Side-chain swaps in a minibinder against a bacterial VOC family protein

An isoleucine ends the chain of the target, a bacterial VOC family protein, at the edge of a site made of strands, loops and a little helix. Every structure and effect here is computed, and none is confirmed by experiment.

Target: MKNLSQVDHVAIQTTNIKSTISWYENYFSCEIIFEDKTWALLKFKNINIALVNPNEHPPHIAFKVDNIFEHGKPSTHRDGVNYIYKKDDFGNVFELVENIKI

Starting binder, 85 residues: NPLSEAEEAAKREEYAAVIREAFKKYPGAPIDQLLLNFLAQIPNEQAREILIEVMRAEVADDPKKRREFEEFLRDGGPNRPLPGR

Predicted complex (target, then binder):
Amino acid sequence: MKNLSQVDHVAIQTTNIKSTISWYENYFSCEIIFEDKTWALLKFKNINIALVNPNEHPPHIAFKVDNIFEHGKPSTHRDGVNYIYKKDDFGNVFELVENIKI
Amino acid sequence: NPLSEAEEAAKREEYAAVIREAFKKYPGAPIDQLLLNFLAQIPNEQAREILIEVMRAEVADDPKKRREFEEFLRDGGPNRPLPGR
């Protein structure tokens, strides 16, 4: 049995963060982990969904990794999480993330 | 909330251990990225200052890491702007 990789979140784009949060909360049962003007994070039972501004981030799936520095030079989100955007061989954007616990 | 002397000493020992493990596990990690990641997880302002002081001590004998640490401070340290998520 293989030790499987973990998806961290799926990010979808919206130009109206607050209205999109309301839509997902009304249609589904989820929790708001974080919300500001530029992005939000919704908790579902098995994964999170990030809502992002199209001017800042593409749509993507994010995966957790154990040593992000082996994958390139990361940037850092405001919450301290290190990240790298990558593209697969088929043109899909994905994100690698690591939060080094203190 | 102010930390007692005992709490400060415990934080210094804890943070020194965390930093040393990070250097071992992530030998190529830039100092600013480690500091930003760690500081975001520490809500207490005094404890954040302790982490910065411990990092200064831990990099003192490594000229490359010391330069990166000093650059982090010159660039605004924990107050530098970060991209939105």

The starting binder is the current lead, though it has no reliable placement on the target. Each round makes its swaps in the current lead and is judged against it.

Round 1. Adding Leu51Phe to the binder should make predicted binding weaker. The swap puts an aromatic ring in helix 3, but neither version docks convincingly, so no contact explains the decline. Leu51 stays.

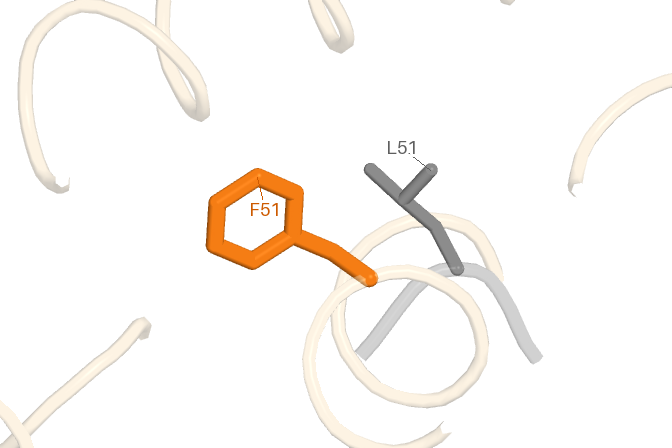
Leu51Phe, with the old binder laid onto the new pose, has the old side chain in gray and the new in orange, while no target residue (blue in close-ups) is near enough to draw. The close-ups each come from a single predicted structure, whose polar contacts are dashed; the text goes by what most predictions agree on, which may be fewer bonds.

Round 2. In the model, Tyr26Gly renders the binder less sticky toward the target. A loop loses a large ring and gains flexibility, but with both placements uncertain the cause is unclear. Tyr26 stays.

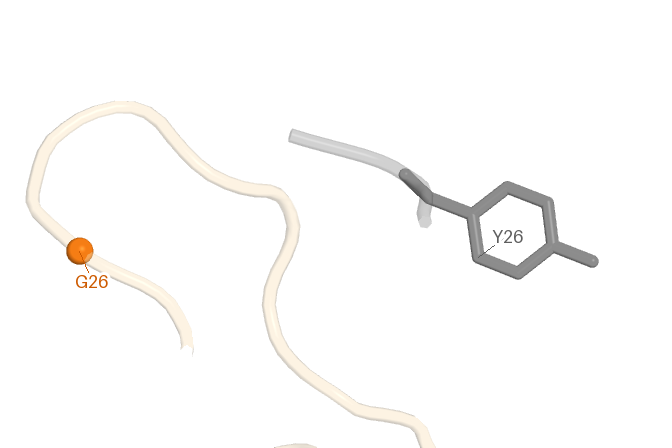
Tyr26Gly, with the old binder laid onto the new pose and no target residue near enough to draw.

Round 3. Together, Tyr15Ile, Leu34Trp, Gln41Asn and Pro83Tyr probably leave the binder holding the target less tightly, as modelled. They span helix 1, helix 2 and the tail loop. There is still no dependable interface to interpret, and all four are dropped.

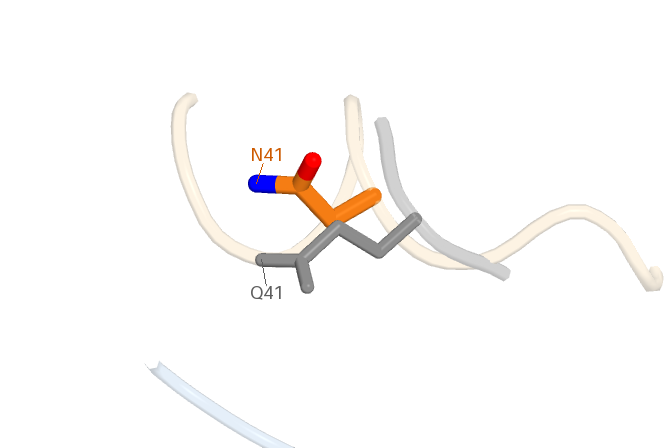
Gln41Asn, with the old binder laid onto the new pose and no target residue near enough to draw.

Round 4. Upon Tyr15Glu, the complex is predicted to form about as readily. Trading a ring for an acid in helix 1 leaves the docking unresolved, and the current lead stands.

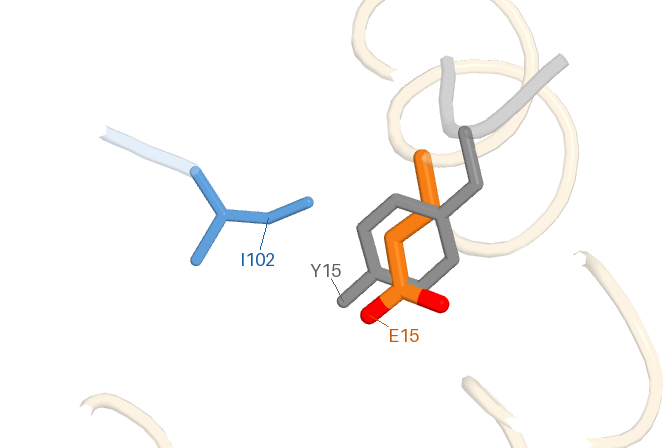
Tyr15Glu, with target Ile102.

Round 5. Once Asn37Ser is in the sequence, predicted affinity is far higher. With asparagine at this helix 2 position, the binder has no settled placement. With serine it has one, and Ser37 hydrogen bonds to the backbone of target Gly80 and to target Asn82. The short hydroxyl side chain plausibly satisfies these polar groups while letting the helix lie close. This variant becomes the current lead.

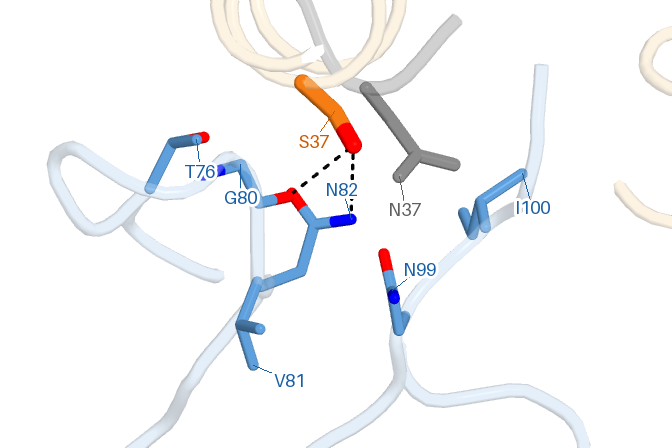
Asn37Ser, with target Thr76, Gly80, Val81, Asn82, Asn99 and Ile100.

Round 6. Adding Pro81Glu should make little difference to predicted binding. Neither residue keeps a lasting hold on the target from this spot in the tail loop, so the new charge seems to have no partner. Pro81 stays.

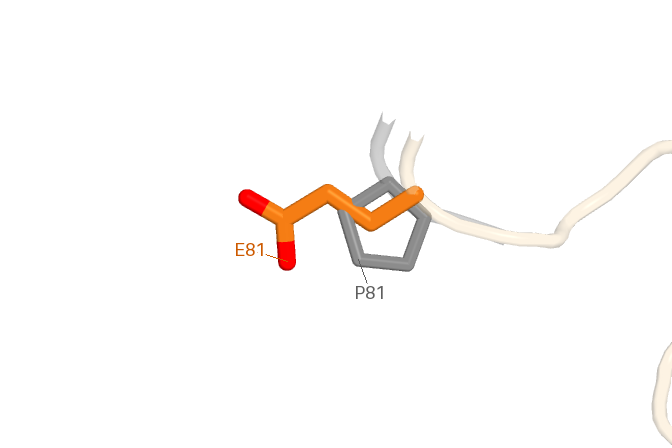
Pro81Glu, with no target residue near enough to draw.

Round 7. In the model, Ser37Arg, Gln41Met, Gly84Ala and Arg85Glu render the binder far less sticky, and its placement becomes unreliable. All four replace hydrogen-bonding residues. Besides the Ser37 bonds, the current lead has Gln41 bonding to the backbone of target Ile100 and lying against target Ile102, and the Gly84 backbone bonding to target His77. Binder Arg85 bonds to target His9 and His77 and rests against target Trp39.

Methionine lacks glutamine's amide, glutamate reverses arginine's charge, and arginine is much bulkier than serine. Any of these could matter, and the set is discarded.

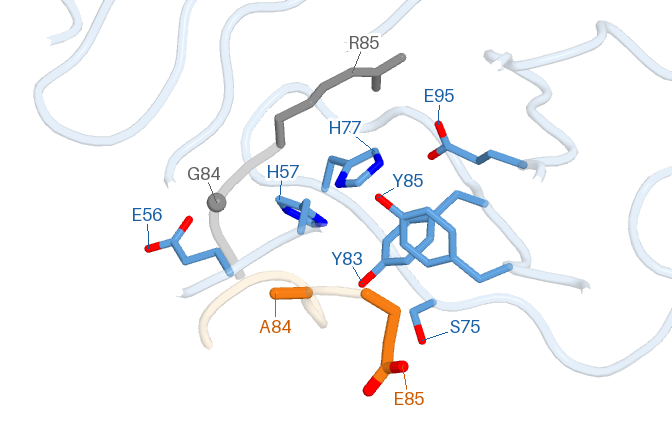
Arg85Glu and Gly84Ala, laid onto the earlier design's pose, with target Glu56, His57, Ser75, His77, Tyr83, Tyr85 and Glu95.

Round 8. Glu45Pro probably leaves the binder holding the target about as tightly, as modelled. This helix 3 position has no persistent target contact before or after. Glu45 stays.

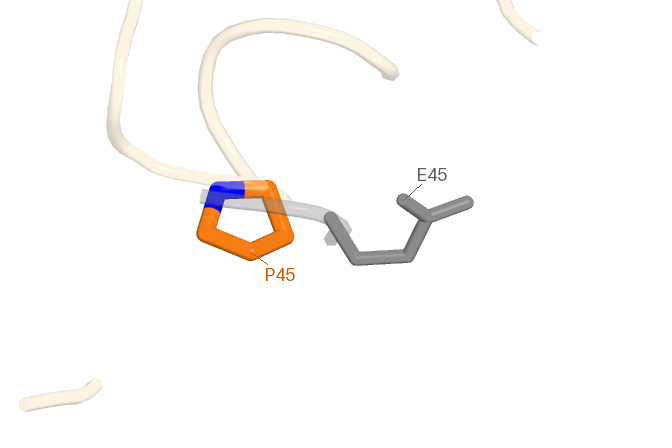
Glu45Pro, with no target residue near enough to draw.

Round 9. Upon Ser37Gln, the complex is predicted to form far less readily. The defined placement is lost, and with it the bonds to target Gly80 and Asn82. Glutamine can hydrogen bond too, so polarity alone seems insufficient. Asparagine, glutamine and arginine are all larger than serine, which suggests a tight space. Ser37 stays.

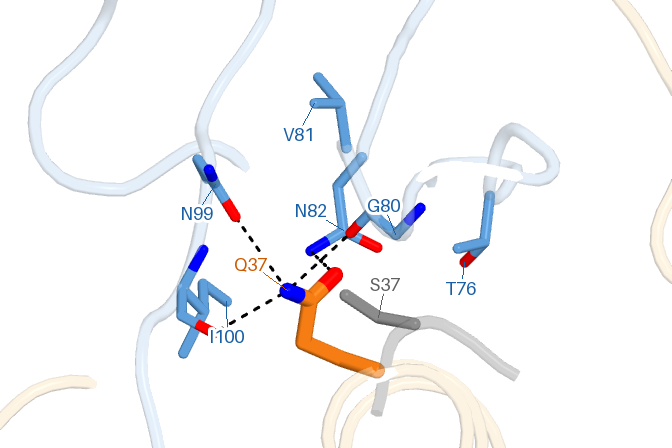
Ser37Gln, with target Thr76, Gly80, Val81, Asn82, Asn99 and Ile100.

Round 10. Once Phe38Trp is in the sequence, predicted affinity is higher. Phe38, in helix 2, lies against target Ile100 and Ile102. Tryptophan keeps that nonpolar contact and adds hydrogen bonding to the backbone of target Ile100 and Lys101. Its ring NH, which phenylalanine lacks, likely suits a chain end that offers both greasy side chains and free carbonyls. Elsewhere, the binder's Gly84 backbone gains a bond to target Arg78. This variant becomes the current lead.

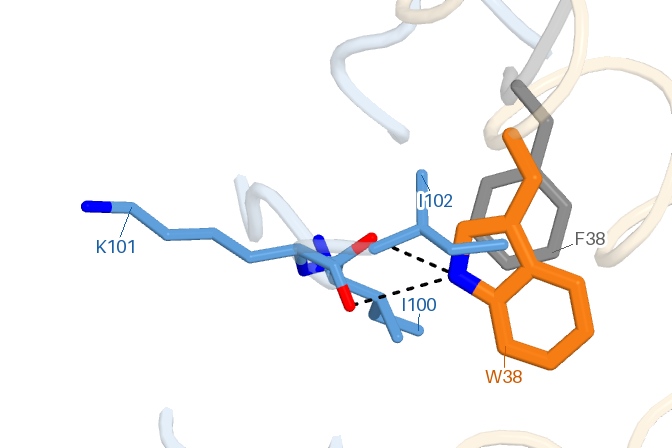
Phe38Trp, with target Ile100, Lys101 and Ile102.

Round 11. Adding Lys24Ala should leave predicted binding about the same. Neither side chain engages the target consistently from helix 1. Binder Arg85 picks up a hydrogen bond to target Tyr85, with no evident benefit. Lys24 stays.

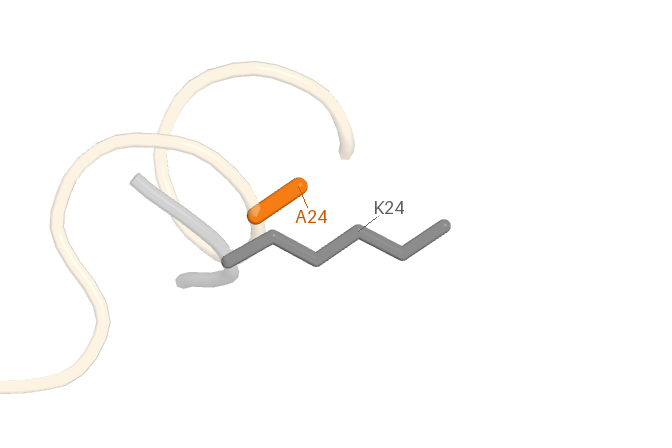
Lys24Ala, with no target residue near enough to draw.

Round 12. In the model, Gln33Glu, Ser37Glu, Leu82Phe and Arg85Tyr render the binder far less sticky, with no trustworthy docking left. In the current lead, Gln33 lies against target Phe69 and Pro74 and hydrogen bonds to target Thr76 and the Pro74 backbone. Binder Leu82 leans on target Arg78. Binder Arg85, besides its histidine contacts, forms a salt bridge with target Glu95, which tyrosine cannot do. Glutamate at 37 again puts a larger residue in serine's place. The blame cannot be divided, and none of the swaps is kept.

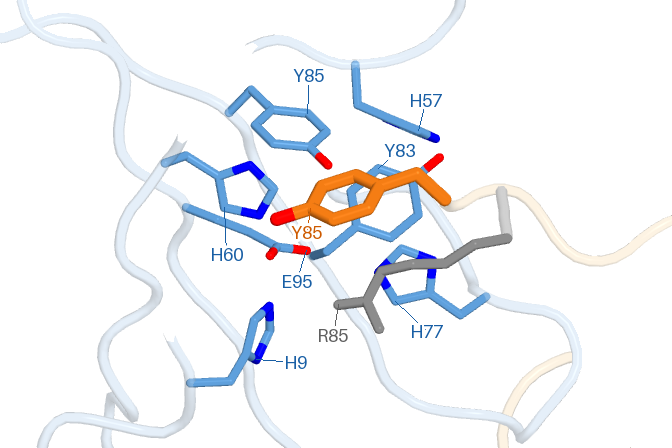
Arg85Tyr, laid onto the earlier design's pose, with target His9, His57, His60, His77, Tyr83, Tyr85 and Glu95.

Round 13. Glu14Ala, Val18His, Gln41Tyr and Pro83Leu probably leave the binder holding the target far less tightly, as modelled, and its placement turns uncertain. Three of the original residues meet target Ile102: Glu14 grazes it and Val18 presses on it from helix 1, while Gln41 both touches it and bonds to its backbone and that of target Ile100. Binder Pro83 only brushes target Ser75 to Arg78 and Tyr83. A polar ring for valine and a bulky ring for glutamine may disturb the fit around the target's end, though neither is tested alone. The current lead stands.

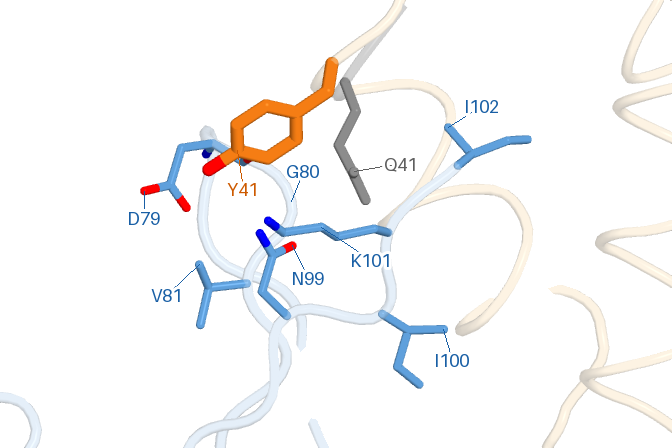
Gln41Tyr, laid onto the earlier design's pose, with target Asp79, Gly80, Val81, Asn99, Ile100, Lys101 and Ile102.

Round 14. Upon Glu14His, Pro30Tyr, Gln33Val and Leu36Ser, the complex is predicted to form more readily. His14 sits against target Ile102, which glutamate only grazed. In the loop before helix 2, Tyr30 keeps proline's contact with target Phe69 and also reaches target Lys73. Val33 gives up glutamine's hydrogen bonds but stays against target Phe69 and Pro74 and adds Lys73. Ser36, like leucine, just skims target Thr76, and binder Leu51 loses its contact with target Ile102.

Closer nonpolar contact at both patches may outweigh what is lost, but no single swap can take the credit. All four pass into the current lead.

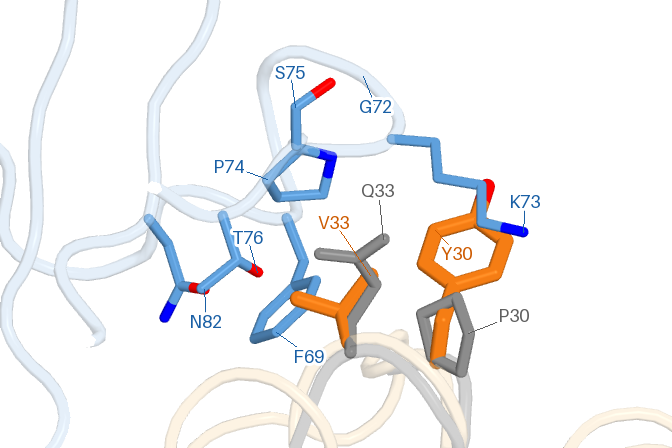
Gln33Val and Pro30Tyr, with target Phe69, Gly72, Lys73, Pro74, Ser75, Thr76 and Asn82.

Round 15. Once Gln46Glu is in the sequence, predicted affinity is essentially unchanged. Neither the amide nor the acid finds a regular target partner from helix 3. Gln46 stays.

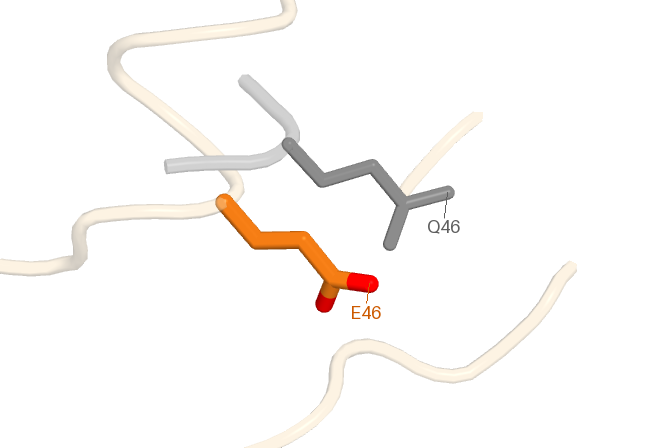
Gln46Glu, with no target residue near enough to draw.

Round 16. Adding Tyr30Asn should make little difference to predicted binding. Asparagine touches target Phe69 and Lys73 just as tyrosine does, so an aromatic ring appears unnecessary here. Tyr30 stays.

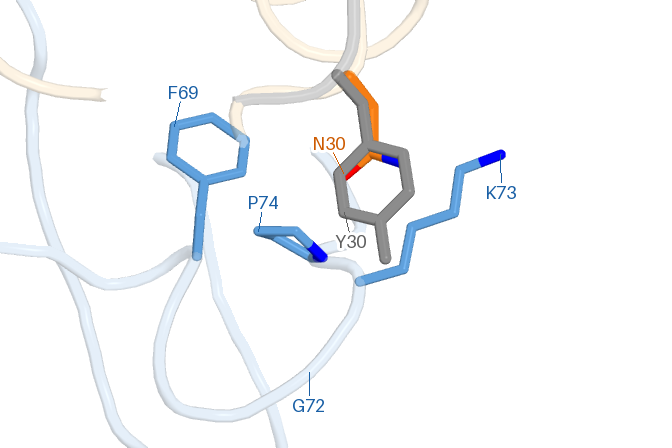
Tyr30Asn, with target Phe69, Gly72, Lys73 and Pro74.

The best design overall is the lead from round 14, carrying Glu14His, Pro30Tyr, Gln33Val, Leu36Ser, Asn37Ser and Phe38Trp. It has a confidently modelled interface and is predicted to bind far better than the start.

Final binder: NPLSEAEEAAKREHYAAVIREAFKKYPGAYIDVLLSSWLAQIPNEQAREILIEVMRAEVADDPKKRREFEEFLRDGGPNRPLPGR

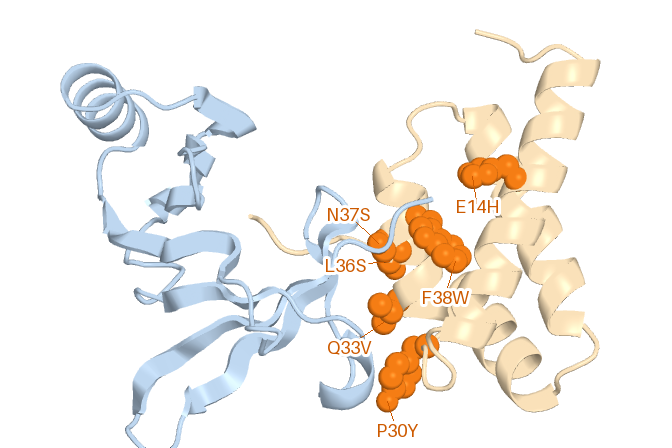
The whole final complex, with the target pale blue, the binder pale orange and the side chains that differ from the start as orange spheres.

Against this target, the predictions most clearly favor a small hydroxyl side chain at binder position 37, facing target Gly80 and Asn82, and tryptophan at 38, which offers target Ile100 to Ile102 both a nonpolar face and a backbone hydrogen bond. Binder Gln41 adds amide bonding to that backbone, while His14, Tyr15, Val18 and Ile42 surround target Ile102.

Around target Phe69, the favored design presents a largely nonpolar surface of Tyr26, Ala29, Tyr30, Val33 and Leu34, although position 30 also accepts asparagine. At its edges, binder Tyr26 bonds to target Glu98, and binder Asp32 pairs with target Lys73. In the tail, binder Leu82 and Pro83 rest on target Arg78 and Thr76, and Arg85 brings a positive charge to target Glu95 beside His9, Trp39, His57 and His77.

Above all, the predictions argue against larger residues at binder position 37. Replacing Gln41 or Arg85 also looks risky, though that evidence comes only from grouped swaps. The swaps tried at binder positions 24, 45, 46 and 81, which keep no regular contact with the target, bring no predicted gain.